Researcher: A lone helical histidine stands out in this site on the Lin0512 family protein from Oscillospiraceae, whose other residues lie on strands. A 70-residue minibinder is modelled against it.

The target sequence is MERKRYLIEIGTGVDMHGGDMTGAALKAVKDAMSHCCMAGVREIHGAGPERIALRIKICCPRPEALDLEALRQPVRFYDDVEIIPAPGGASEKGLHVAEMGAGDTLVAALAIITVYLKFE

The starting binder is GYYYVRFKFMFTPDDRLLLVIMTEDEDGNEDVRVFDPEDDDDLEEVEEILAEAGVFTLEQLLQIAEAALS

This is the structural model for those sequences.
Amino acid sequence: MERKRYLIEIGTGVDMHGGDMTGAALKAVKDAMSHCCMAGVREIHGAGPERIALRIKICCPRPEALDLEALRQPVRFYDDVEIIPAPGGASEKGLHVAEMGAGDTLVAALAIITVYLKFE
Amino acid sequence: GYYYVRFKFMFTPDDRLLLVIMTEDEDGNEDVRVFDPEDDDDLEEVEEILAEAGVFTLEQLLQIAEAALS
Repeated sequence: MERKRYLIEIGTGVDMHGGDMTGAALKAVKDAMSHCCMAGVREIHGAGPERIALRIKICCPRPEALDLEALRQPVRFYDDVEIIPAPGGASEKGLHVAEMGAGDTLVAALAIITVYLKFE
Repeated sequence: GYYYVRFKFMFTPDDRLLLVIMTEDEDGNEDVRVFDPEDDDDLEEVEEILAEAGVFTLEQLLQIAEAALS
């Protein structure tokens, strides 16, 4: 099956506390997917999920910390998905207040999703 | 000014990159514009939009597309 690039969608996600790398990445993937207009792709091109491939690059401060199985869940409708961790994003130590505990690290992630259409 | 500016990329069937810019201005008008970065008139218009938005330069947007594909 031949595949051609169709679009690149960009999402962002932030976890305000606890430095949750996967949480920020999940938000970024959901953000990007909410804007991809995938229903329009299916309606206009007649492309079911078997004709779609997703390449999801996650840019974050600690890519080795990502739970890739958890990141699969927002896109589980598609069979052909590659999730690629990469360095990037942002991390910022916030104001430490004793009552806030260990949850003072802000992390931000980008999801860069390339959508491919498969042709026979 | 704009309330928001959002970007995506699309590809023609012959694999040429297009830039899609979605805007909402302060009056609530929404617009979707498609630009060919190989067209000089389109590039000039894109640069004006990006200068007003203040979020990304054209070079940064193209770097994002390259990163997606690398």

Modeller: Every structure here, and every verdict on binding, comes from computation rather than measurement. The histidine is the target's His35. At the start, the binder's first strand pairs with the target's Tyr6 and Ile8, while its second helix and tail reach the target's Ile10, Ile112, Arg55 and Lys57. Each variant is compared with the incumbent, the best design so far.

Researcher: Is L69I in the binder a good idea or a bad one?

Modeller: A bad one, as predicted binding drops. Leu69, in the second helix, rests against the target's Arg5 and Ile8. With isoleucine, no reliable binding arrangement emerges. Branching close to the backbone may suit this helix end less well.

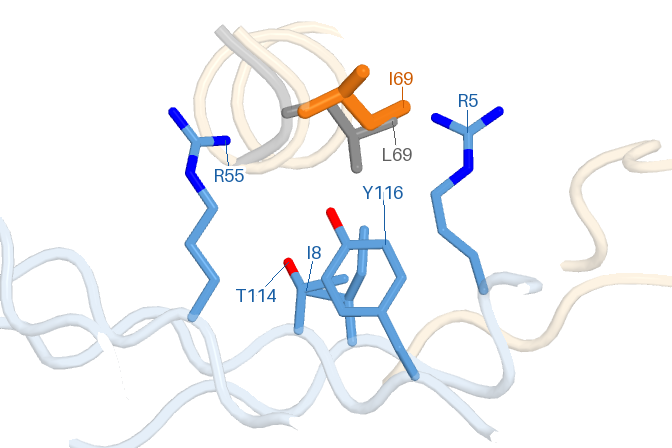
L69I near target Arg5 and Ile8, with the old side chain gray, the new one orange and target residues blue. Throughout, dashed lines are the polar contacts of just the one model drawn; the description keeps to bonds found in a majority of the models.

Researcher: Suppose F9M/F11W/I64W/L69V were introduced. What would happen?

Modeller: Binding would probably weaken greatly. The binder's Phe9 and Phe11 make backbone hydrogen bonds to the target's Ile8 and Tyr6, respectively, and its Ile64 touches the target's Ile10. The variant has no dependable placement. The bulky tryptophans might crowd the interface, but no mutation can be singled out.

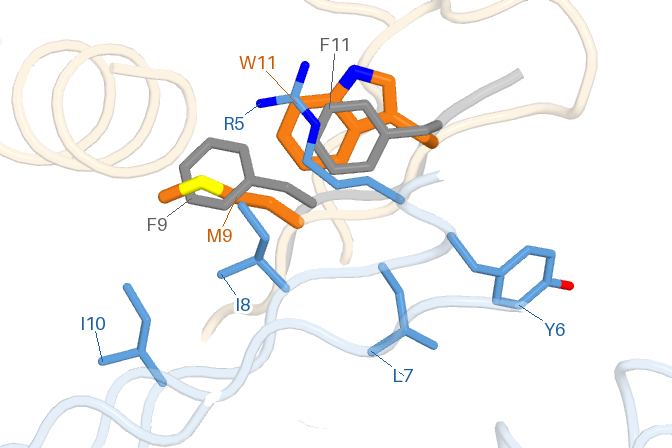
F9M and F11W with target Arg5, Tyr6, Leu7, Ile8 and Ile10.

Researcher: In what direction, if any, would F9M/M10F move binding?

Modeller: Sharply downward, by prediction. Phe9 lies against the target's Ile8, and Met10 against its Tyr6. Exchanging the ring and the flexible chain leaves the complex uncertain, which suggests that overall hydrophobicity is not enough on this strand.

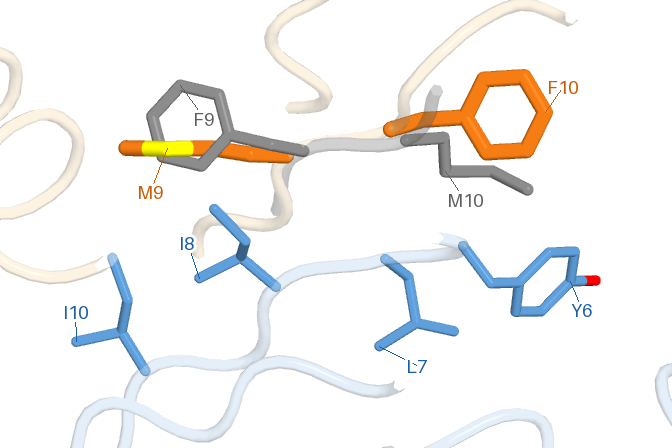
F9M and M10F with target Tyr6, Leu7, Ile8 and Ile10.

Researcher: Does S70G weaken or strengthen the grip?

Modeller: It is predicted to weaken it greatly. Ser70, the binder's last residue, hydrogen-bonds to the target's Lys57 and, through a backbone bond, to Arg55. The glycine variant cannot be placed convincingly. Losing the hydroxyl and loosening the tail could both contribute.

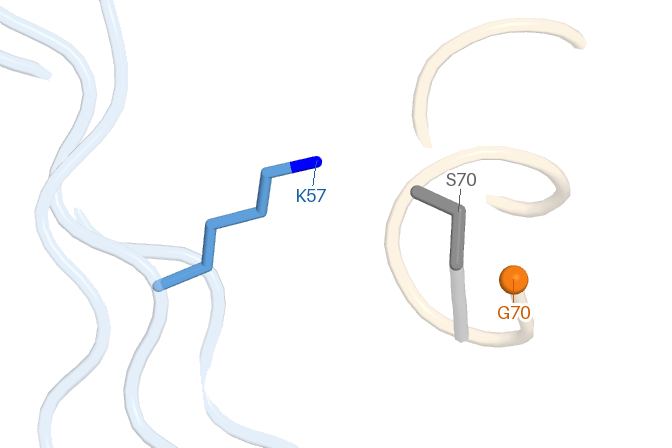
S70G beside target Lys57.

Researcher: Does F11Y/A68G outperform the incumbent?

Modeller: No, it falls far short in the predictions, with no trustworthy bound structure. Phe11 lies along the target's Arg5 through Ile8, while Ala68 touches the target's Ile8 and Ile112. Tyrosine adds a polar hydroxyl, and glycine removes a methyl and tends to destabilize helices. Either could be responsible.

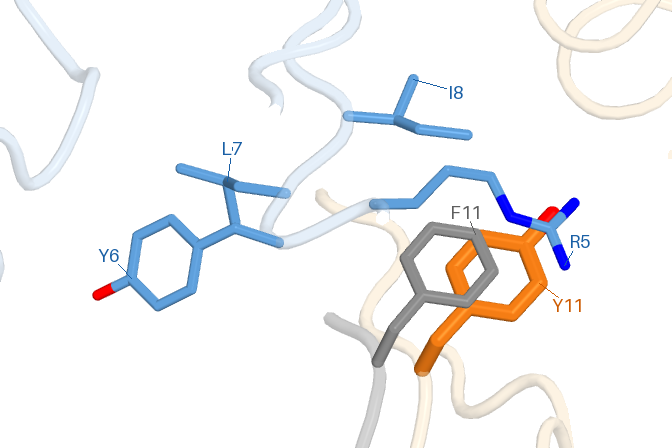
F11Y with target Arg5, Tyr6, Leu7 and Ile8.

Researcher: M22E/E24V: good idea or bad?

Modeller: Good, since predicted affinity rises, and this becomes the incumbent. Both positions are on the binder's second strand, and neither keeps contact with the target before or after. Elsewhere, binder Tyr4 gains a hydrogen bond to target His35, binder Arg6 bonds to target Asp31's backbone, and binder Phe9 reaches target Ile10, though binder Ala68 leaves target Ile112. The effect looks indirect, perhaps helped by valine's liking for strands.

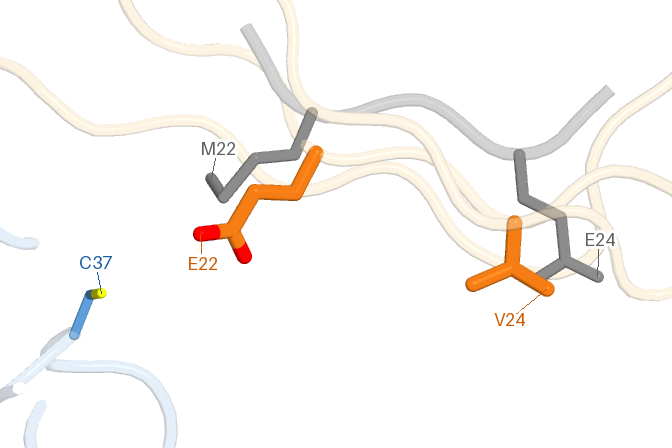
M22E and E24V with target Cys37.

Researcher: What would happen if A65L were added?

Modeller: Binding would likely improve, and the mutation is kept. This second-helix position only grazes the target's Ile8 with either side chain. The new contacts to target Asp31 and Ile10 fade, as does binder Phe11's contact with target Leu7. The contacts don't explain the gain, though leucine may steady the binder itself.

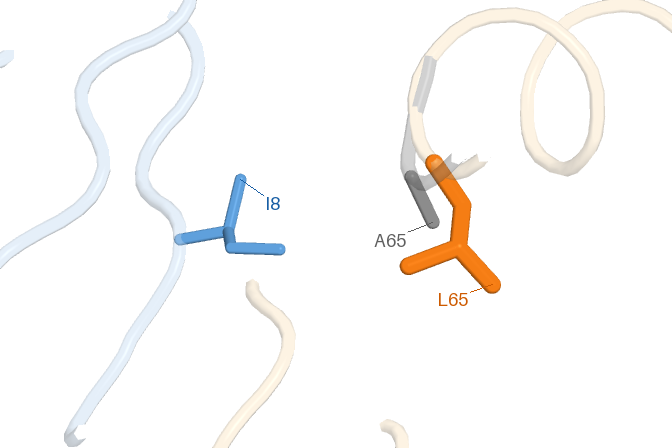
A65L beside target Ile8.

Researcher: Which way would I64F move binding?

Modeller: Downward, the prediction says. In the incumbent, Ile64 nestles against the target's Ile10, Leu110 and Ile112. Phenylalanine keeps Ile10 and Leu110 but loses Ile112, so a flat ring seems to fit this aliphatic patch less well than a branched chain.

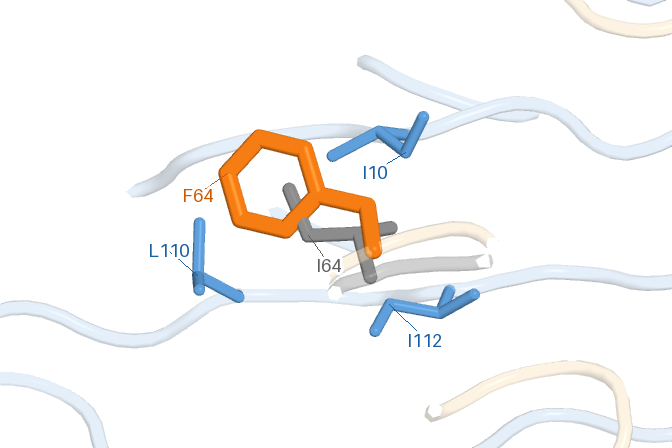
I64F with target Ile10, Leu110 and Ile112.

Researcher: Does L65W tighten or loosen the grip?

Modeller: It loosens it greatly, as modelled. Leu65 only brushes the target's Ile8, yet tryptophan leaves no credible complex. Since alanine and leucine both fit, the large indole probably exceeds the available room.

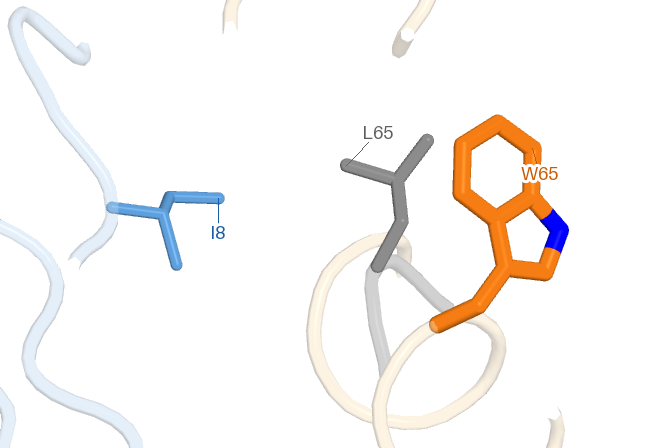
L65W beside target Ile8.

Researcher: Does A68F beat the incumbent?

Modeller: No, it is predicted to do much worse. Ala68 sits against the target's Ile8 and has a backbone hydrogen bond with its Arg55. With phenylalanine, the binder finds no settled position, plausibly because the ring stops the helix from approaching closely.

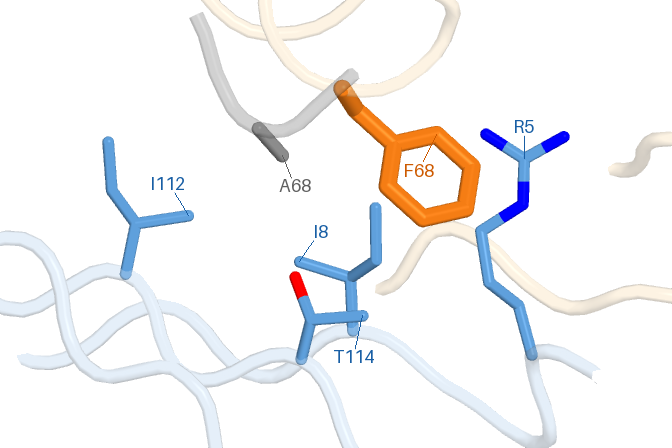
A68F with target Arg5, Ile8, Ile112 and Thr114.

Researcher: Is L50A a good idea?

Modeller: Yes, computed affinity rises, making this the incumbent. Neither side chain at this first-helix position has lasting contact with the target. However, binder Phe56 now meets target Leu110, and binder Asp15 regains its starting salt bridge to target Arg5, while binder Arg6 loses one to target Glu9. A smaller side chain may let the binder settle differently.

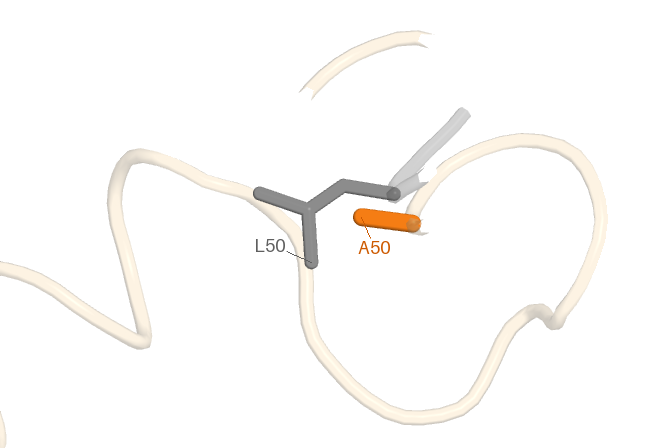
L50A, with no target residue close enough to be drawn.

Researcher: Suppose K8R were introduced. What then?

Modeller: Probably little change in binding, so the incumbent stays. Like Lys8, arginine forms a salt bridge to the target's Glu9 and a hydrogen bond to the backbone of its His35, although contact with target Leu7 goes. Either positive side chain appears to serve.

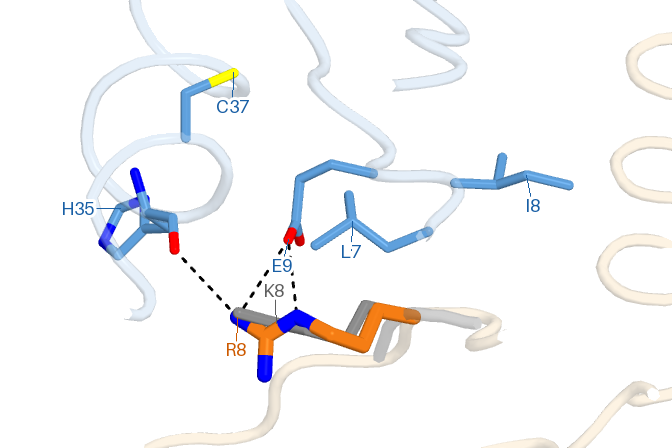
K8R with target Leu7, Glu9 and His35.

Researcher: In what direction would M10E move binding?

Modeller: Steeply downward in the prediction. Met10 leans on the target's Tyr6, whereas glutamate only skims Tyr6 and Leu7. Trading a hydrophobic contact for a charge seems costly in this incumbent.

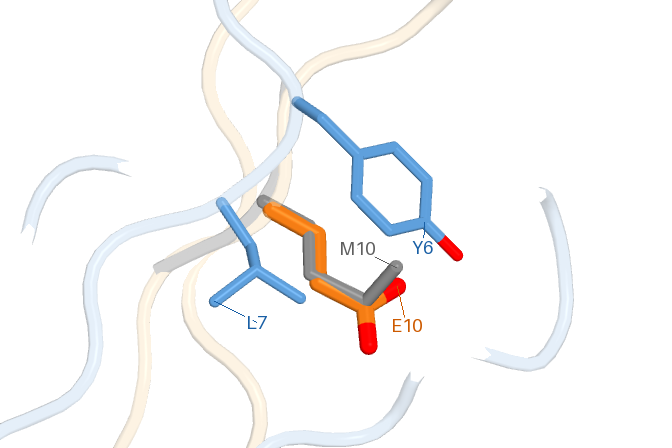
M10E with target Tyr6 and Leu7.

Researcher: Does R6I/F7A/F11N/L69T strengthen or weaken the grip?

Modeller: The expected grip is far weaker, and the complex is unresolved. Binder Arg6 had a salt bridge to target Asp31 and hydrogen bonds to target His35 and Ile10's backbone, which isoleucine's side chain cannot make. Asparagine also removes Phe11's ring from the target strand, while binder Phe7 and Leu69 had only faint contacts. The causes cannot be separated.

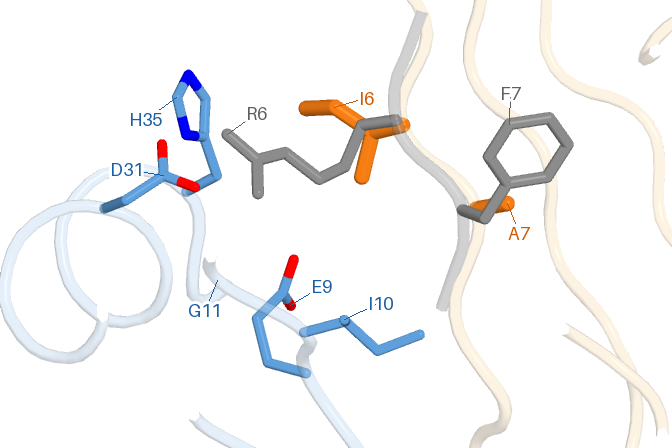
R6I and F7A, laid onto the earlier design's pose, with target Glu9, Ile10, Asp31 and His35.

Researcher: Does K8R/M10E outperform the incumbent?

Modeller: No, it is predicted to underperform, though by less than M10E alone. Glutamate again just grazes the target's Tyr6 and Leu7, and arginine now lacks the bonds to target Glu9 and His35. Positions 8 and 10 share a face of the binder's strand, so their opposite charges might attract each other.

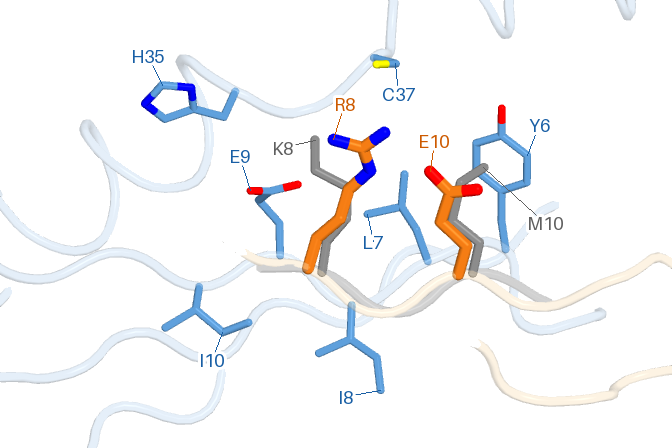
K8R and M10E with target Tyr6, Leu7, Glu9 and His35.

Researcher: And M10P, good idea or bad?

Modeller: Bad, with a large predicted drop. Met10's contact with the target's Tyr6 gives way to an ill-defined complex. Proline lacks a backbone NH and restricts the chain, probably distorting the strand between the binder's Phe9 and Phe11.

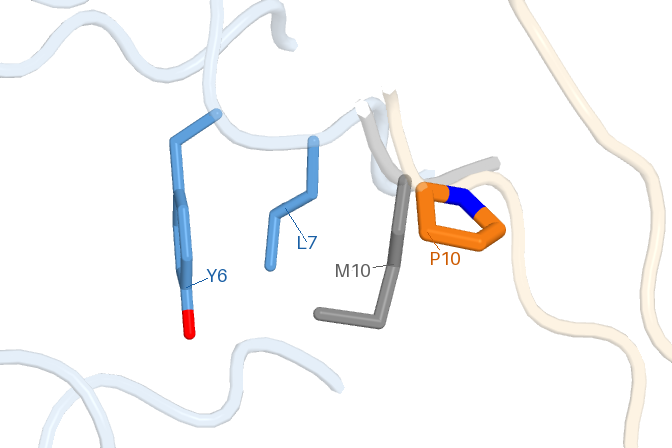
M10P with target Tyr6 and Leu7.

Researcher: Suppose F7Y/K8R/M10E/V46A were introduced. What would happen?

Modeller: Binding would likely improve, and the whole set is kept. Binder Tyr7 only brushes target Ile10, much as phenylalanine did. Arginine and glutamate touch the target lightly, without Lys8's salt bridge or Met10's packing, and first-helix position 46 stays clear of it. Since K8R/M10E alone fared worse, F7Y, V46A or both make the difference, though the contacts don't show how.

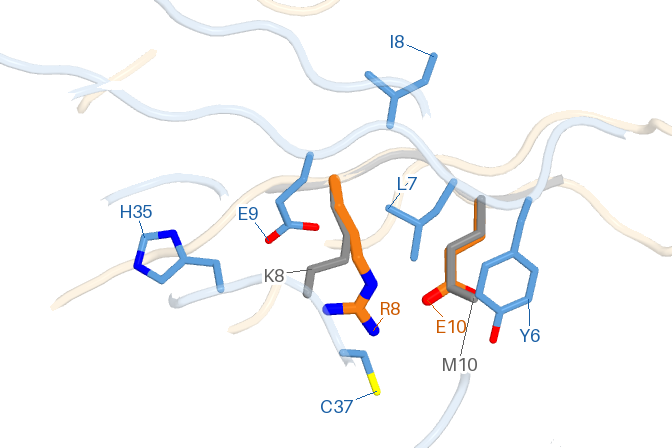
K8R and M10E with target Tyr6, Leu7, Glu9 and His35.

Researcher: Which design is best overall?

Modeller: That last one, which carries F7Y/K8R/M10E/M22E/E24V/V46A/L50A/A65L. Its interface is confidently modelled, and its predicted binding is far better than the start's.

Its sequence is GYYYVRYRFEFTPDDRLLLVIETVDEDGNEDVRVFDPEDDDDLEEAEEIAAEAGVFTLEQLLQILEAALS

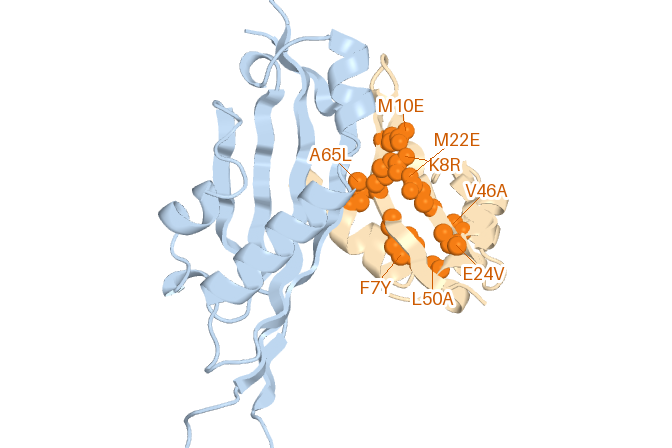
The final complex, with the target pale blue, the binder pale orange and side chains that differ from the start as orange spheres.

Researcher: So what does this target want from a binder?

Modeller: The predictions favor a strand paired with the target's Tyr6 and Ile8, carrying phenylalanines at binder positions 9 and 11, although those were only changed alongside other residues. The target's patch of Ile10, Leu110 and Ile112 suits a branched aliphatic residue at binder position 64, supported by binder Phe56. The binder's tail does best with a small Ala68, Leu69 and a polar Ser70, with hydrogen bonds from positions 67, 68 and 70 reaching the target's Arg55 and Lys57. At the edges, binder Arg6 lies against target His35 and binder Asp15 pairs with target Arg5.

The predictions disfavor aromatic bulk at binder positions 64, 65 and 68, proline in the pairing strand and glycine at the tail. Glutamate at position 10 is favored only in combination. The gains come from mutations with little direct contact, so the predictions favor preserving the central contacts while adjusting the binder around them.